The site on the endoribonuclease YbeY from Caldalkalibacillus thermarum mixes aromatic and aliphatic side chains with charged groups and exposed strand backbone. A binder has to cover the greasy parts without leaving polar groups buried and unpaired.

Target: MIKVQIQDNHALLEEQHVRLLEELVATAARILNLGEGEISITLVNEEEIRELNRQYRNKDRPTDVLSFPMYEAEEWPQVLKTGEYLMLGDIIISVPRARAQAKELGHSFERELGFLLVHGLLHLVGYDHQDEESAQRMFQKQEDILSAHRLFR

Starting 93-residue minibinder: SEEELEKLFQEFIEELAEALDPEGSEVNAKLDLSKVPKRVQKKAFKKAMKDPEFKKVRKQAKEAKDPEEKRKLFEKAFKLWAKEFPVYDTDSR

Nothing was measured in the lab, so every structure and outcome here is a computed prediction. Mutated residues are the binder's, and their contact partners are the target's.

## Design 1

Asp32 to Val, Arg58 to Trp, Pro86 to Gln and Tyr88 to Phe made the predicted interaction suffer badly relative to the start. Val32 packed on the target's Leu52, Gln55 and Tyr56, replacing backbone hydrogen bonds to the latter two. Gln86 reached Pro69, Phe88 kept tyrosine's contacts, and position 58 stayed off the interface. The binder's Lys35 lost packing, but no single cause could be assigned.

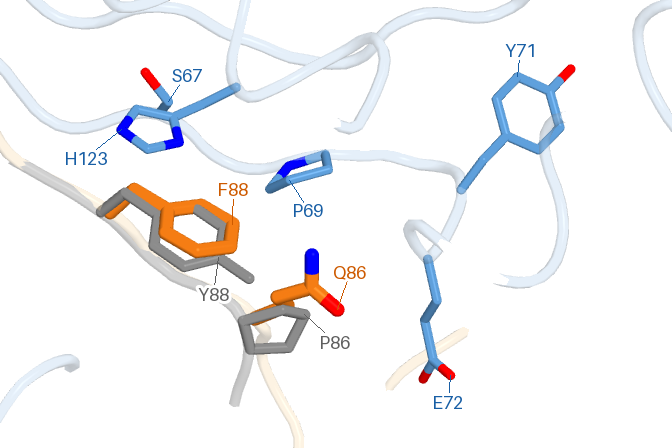
Tyr88 to Phe and Pro86 to Gln near the target's Ser67, Pro69 and Glu72, with old side chains gray, new ones orange and target residues blue. Here and below, any dashes link polar atoms that lie close in one sampled model; the discussion ignores those that don't recur across predictions.

## Design 2

Asp32 to Phe and Tyr88 to Lys yielded a far looser predicted binder. The complex could not be modelled reliably, leaving no new contacts to interpret. Lysine may have been a poor substitute for a ring lying against the target's Pro69 and His123, though bulk at 32 could also have mattered.

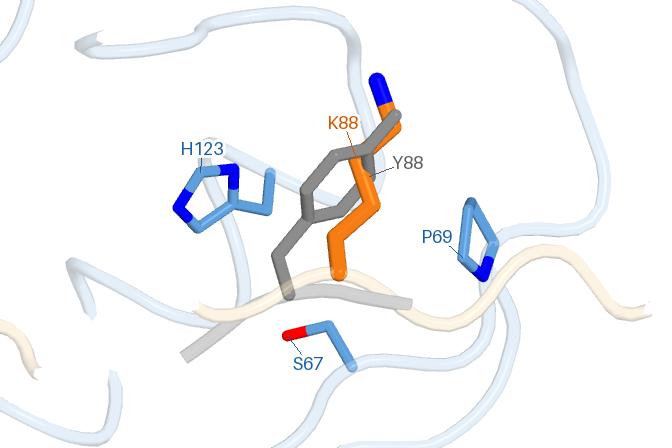
Tyr88 to Lys with the target's Ser67, Pro69 and His123.

## Design 3

Pro37 to Ser, Pro86 to Gln and Tyr88 to Phe brought a predicted gain and became the running best. Proline at 37 had packed on the target's Met70; serine hydrogen-bonded to Asp90 through both side chain and backbone, donating as proline cannot. Gln86 bonded to the backbone of Tyr71, and Phe88 preserved the ring packing. Since design 1 shared these last two mutations, their effect evidently depended on their company or was outweighed there.

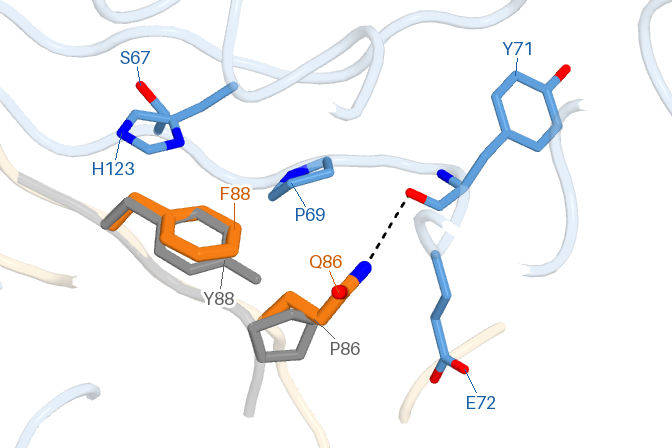
Tyr88 to Phe and Pro86 to Gln beside the target's Pro69, Tyr71, Glu72 and His123.

## Design 4

The variant with Ala29 to Ser, Val36 to His, Val40 to Trp and Phe85 to Leu was predicted to bind far worse. Val36 and Phe85 had both covered the target's Tyr56 and Phe68. His36 moved to another patch, Leu85 kept only Tyr56, and Trp40 reached both rings, while Ser29 made no lasting contact. The tryptophan may have crowded an already well-fitted cluster.

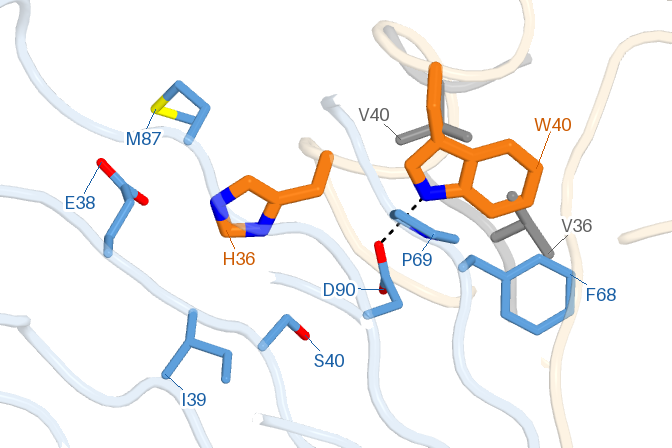
Val36 to His and Val40 to Trp near the target's Ser40, Phe68, Met87 and Asp90, with the old binder overlaid on the new pose.

## Design 5

Ser92 to Asp and Arg93 to Ala left the predicted interaction essentially unaffected. Both positions had only grazed the target. Asp92 now formed salt bridges with its Arg57 and Lys59, and Ala93 paired backbones with His129. Such contacts on an exposed tail may barely repay the cost of shedding water.

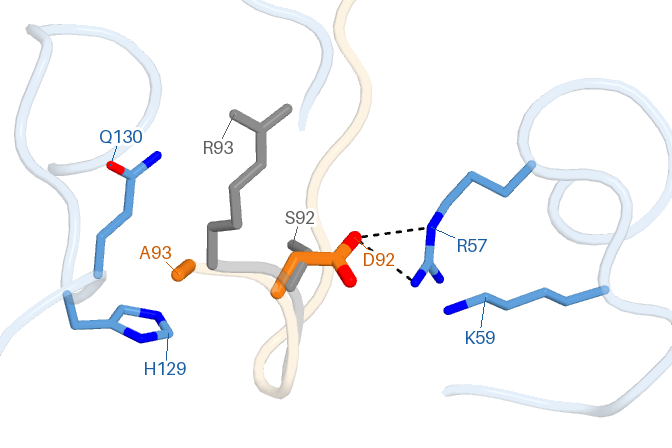
Ser92 to Asp and Arg93 to Ala with the target's Arg57, Lys59, His129 and Gln130.

## Design 6

Ala29 to Leu, Asp32 to Thr, Ser37 to Gly and Ser92 to Arg yielded a binder predicted to be roughly equivalent to the running best. Thr32 hydrogen-bonded to the target's Gln55 and Tyr56, Arg92 found Glu112, and Leu29 stayed clear. Gly37 retained the backbone bond to Asp90, suggesting that serine's hydroxyl was dispensable, unless the other mutations compensated.

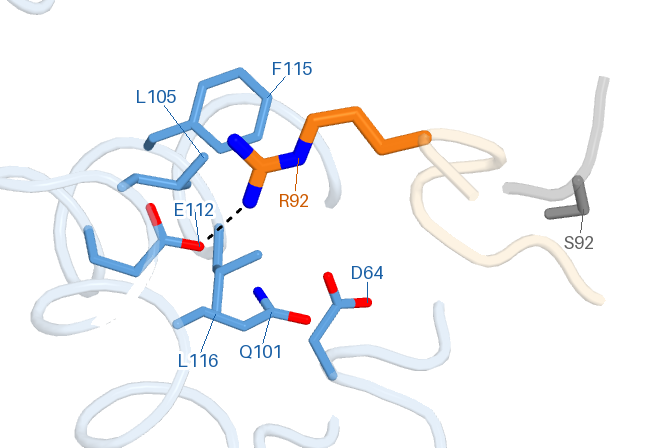
Ser92 to Arg near the target's Glu112 and Phe115, with the old binder overlaid on the new pose.

## Design 7

Phe85 to Leu, Phe88 to Leu and Asp91 to Leu meant a loss in predicted binding. Leu85 still touched the target's Tyr56 and Phe68, and Leu91 packed on His129. Leu88 kept the backbone bond to Ser67 and the His123 contact but lost Pro69. Flat aromatic rings stack well on proline, which may explain part of the decline.

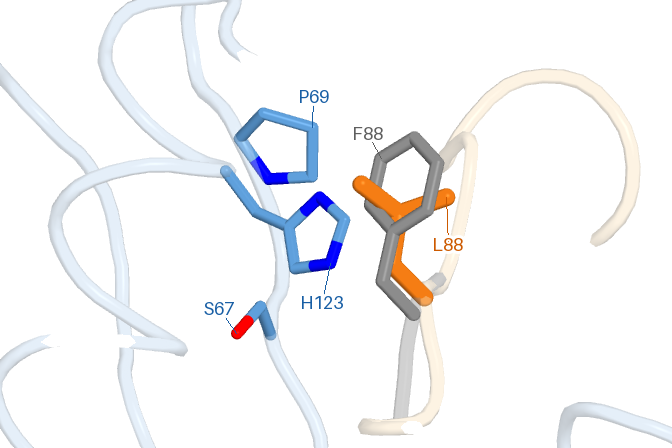
Phe88 to Leu with the target's Ser67, Pro69 and His123.

## Design 8

The Lys35 to Arg, Val87 to Phe and Arg93 to Leu variant bound far worse in the prediction. Arg35 kept the salt bridge to the target's Glu48 but lost lysine's packing on Thr42 and Val44. Phe87 traded Leu66 for Tyr56. Leu93 gained packing on Phe115, His119 and His129, apparently too little to offset poorer fits elsewhere.

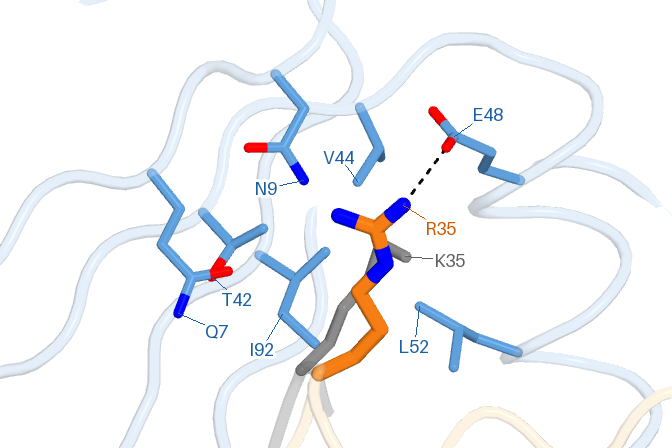
Lys35 to Arg among the target's Thr42, Val44, Glu48 and Leu52.

## Design 9

With Lys35 to Ala, Val36 to Ser, Phe85 to Asn and Arg93 to Gln, the modelled interaction suffered severely. Ala35 gave up lysine's packing and salt bridge, Ser36 left the target's aromatic pair for the Gly89 backbone, and Asn85 lost Phe68. Gln93 remained peripheral. Stripping so much nonpolar surface was the likeliest cause.

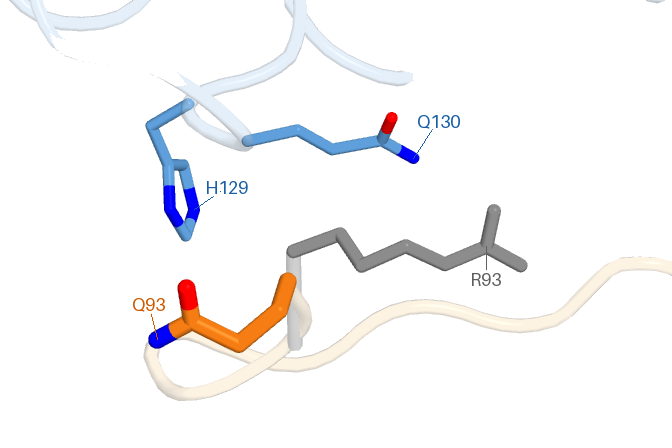
Arg93 to Gln beside the target's His129 and Gln130.

## Design 10

Leu31 to Lys and Phe88 to Ala yielded a looser predicted binder. Lys31 lost leucine's packing on the target's Gln55. Ala88, like Leu88 earlier, held Ser67 and His123 but not Pro69, again suggesting that the ring contributed something backbone pairing could not replace.

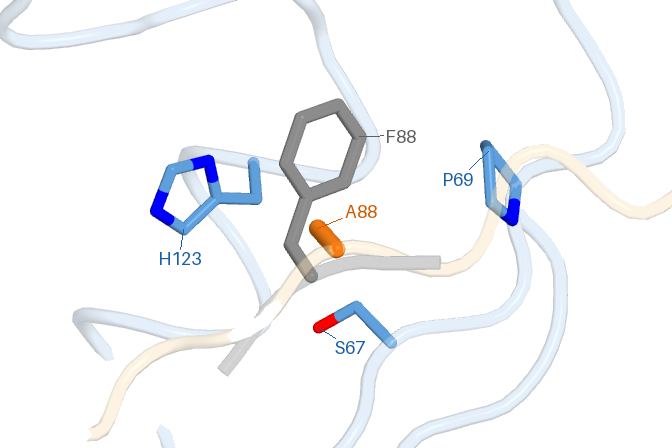
Phe88 to Ala with the target's Ser67, Pro69 and His123.

## Design 11

Asp32 to Val and Arg39 to Ala produced a predicted gain and a new running best. Aspartate had only brushed the target's Leu52, Gln55 and Tyr56; valine packed on all three and made a backbone bond to Tyr56. Ala39 largely relinquished Met87. Removing an acid near the target's Glu51 plausibly helped, although Val32 had also appeared in design 1, so it was no guarantee alone.

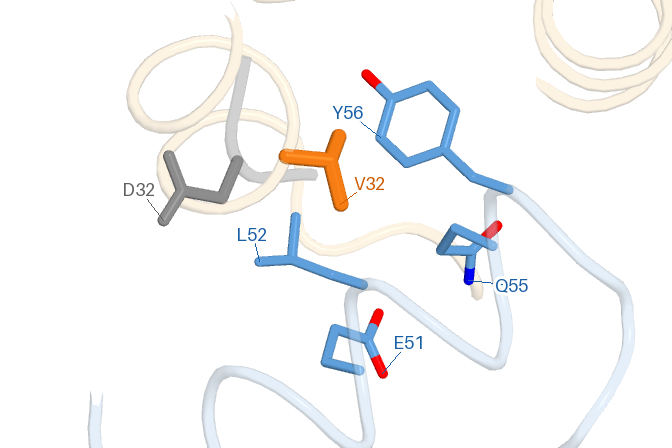
Asp32 to Val against the target's Glu51, Leu52, Gln55 and Tyr56.

## Design 12

The variant carrying Ala17 to His, Glu23 to Pro, Ala39 to Phe and Arg93 to Ala was predicted to bind better and became the running best. Phe39 restored packing on the target's Met87, whose flexible, sulfur-containing side chain suits an aromatic partner. Ala93 touched Gln130 as arginine had, and positions 17 and 23 lay off the interface. Phe39 offered the clearest explanation but was never tested alone.

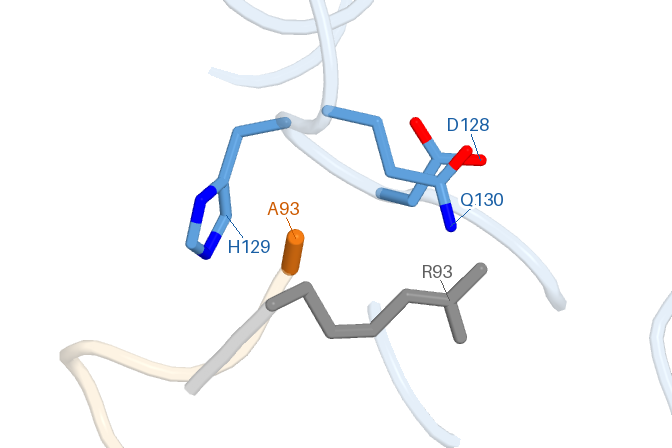
Arg93 to Ala near the target's Asp128, His129 and Gln130.

## Design 13

Val27 to Gly, Val32 to Ile, Ser37 to Gln and Ala93 to Asp weakened the predicted interaction. Gly27 lost the target's Gln55, and Ile32 no longer packed on Glu51 or Tyr56. The binder's Glu26 also lost its backbone bonds to that helix. New hydrogen bonds from Gln37 to Ser40 and Asp93 to His129 apparently did not compensate.

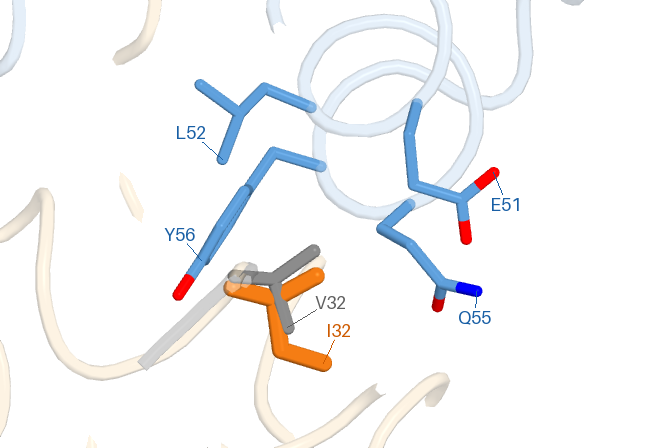
Val32 to Ile against the target's Glu51, Leu52, Gln55 and Tyr56.

## Design 14

Glu26 to Ser, Lys43 to Glu and Ala82 to Val yielded a much looser binder in the model. Lys43 had bonded to the target's Met70 backbone and paired with Glu75. Glu43 lost both and put negative charge by an acidic patch, a likely penalty. Ser26 lost the backbone bonds to Arg54 and Gln55, while Val82 stayed on Tyr56.

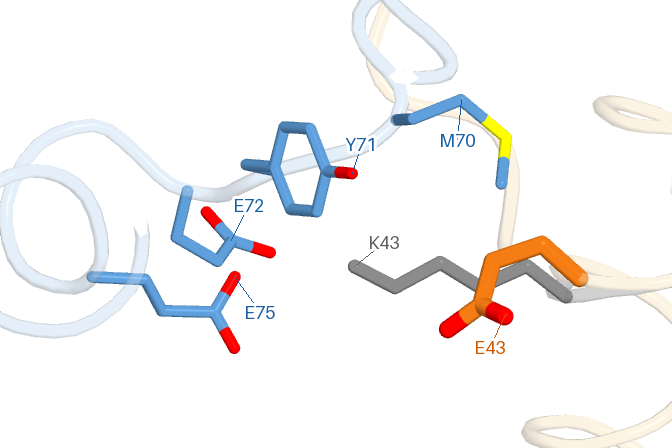
Lys43 to Glu near the target's Met70, Glu72 and Glu75.

## Design 15

Ala82 to Leu and Val87 to Asn caused a large predicted loss. Asn87 hydrogen-bonded to the target's Arg57 but gave up valine's contact with Leu66, as Phe87 had. Leu82 extended from Tyr56 to Gln55, while the binder's Val27 and Val32 lost packing on that helix. Val82 had coincided with the same losses, hinting that larger residues here pried the surfaces apart.

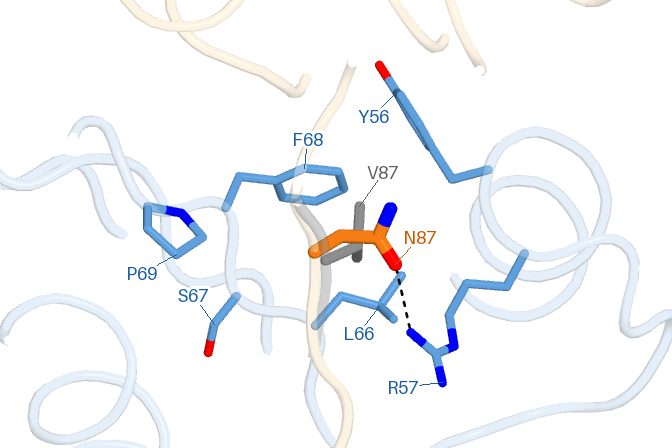
Val87 to Asn among the target's Arg57, Leu66 and Phe68.

## What the predictions favored

Design 12, which accumulated the mutations of designs 3, 11 and 12, was best overall, with a confidently modelled interface and far better predicted binding than the start.

Final sequence: SEEELEKLFQEFIEELHEALDPPGSEVNAKLVLSKVSKFVQKKAFKKAMKDPEFKKVRKQAKEAKDPEEKRKLFEKAFKLWAKEFQVFDTDSA

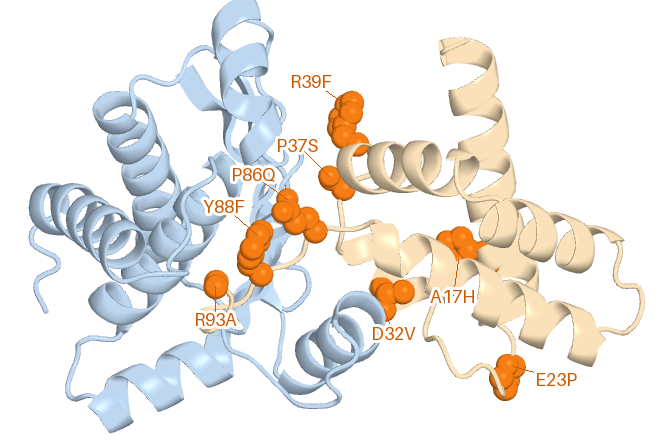
The final complex, with the target pale blue, the binder pale orange and side chains differing from the start as orange spheres.

Because mutations came in groups, these preferences are inferences. The predictions favored nonpolar cover for the target's Leu52, Tyr56, Leu66 and Phe68, supplied by the binder's Val32, Val36, Val40, Phe85 and Val87, with a small Ala82 alongside. They favored aromatic rings at 88, against the target's Pro69 and His123, and at 39, against Met87. Useful polar anchors were a backbone donor at 37 for the target's Asp90, backbone pairing from 88 to Ser67, and Lys43 facing Glu75. Lysine also suited position 35, where its chain lay across the target's Thr42, Val44 and Leu52.

The predictions disfavored designs with extra bulk at 40, 82 or 87, polar replacements in the nonpolar cluster, no ring at 88, or an acid at 43. Additional contacts from the binder's last few residues brought no evident benefit.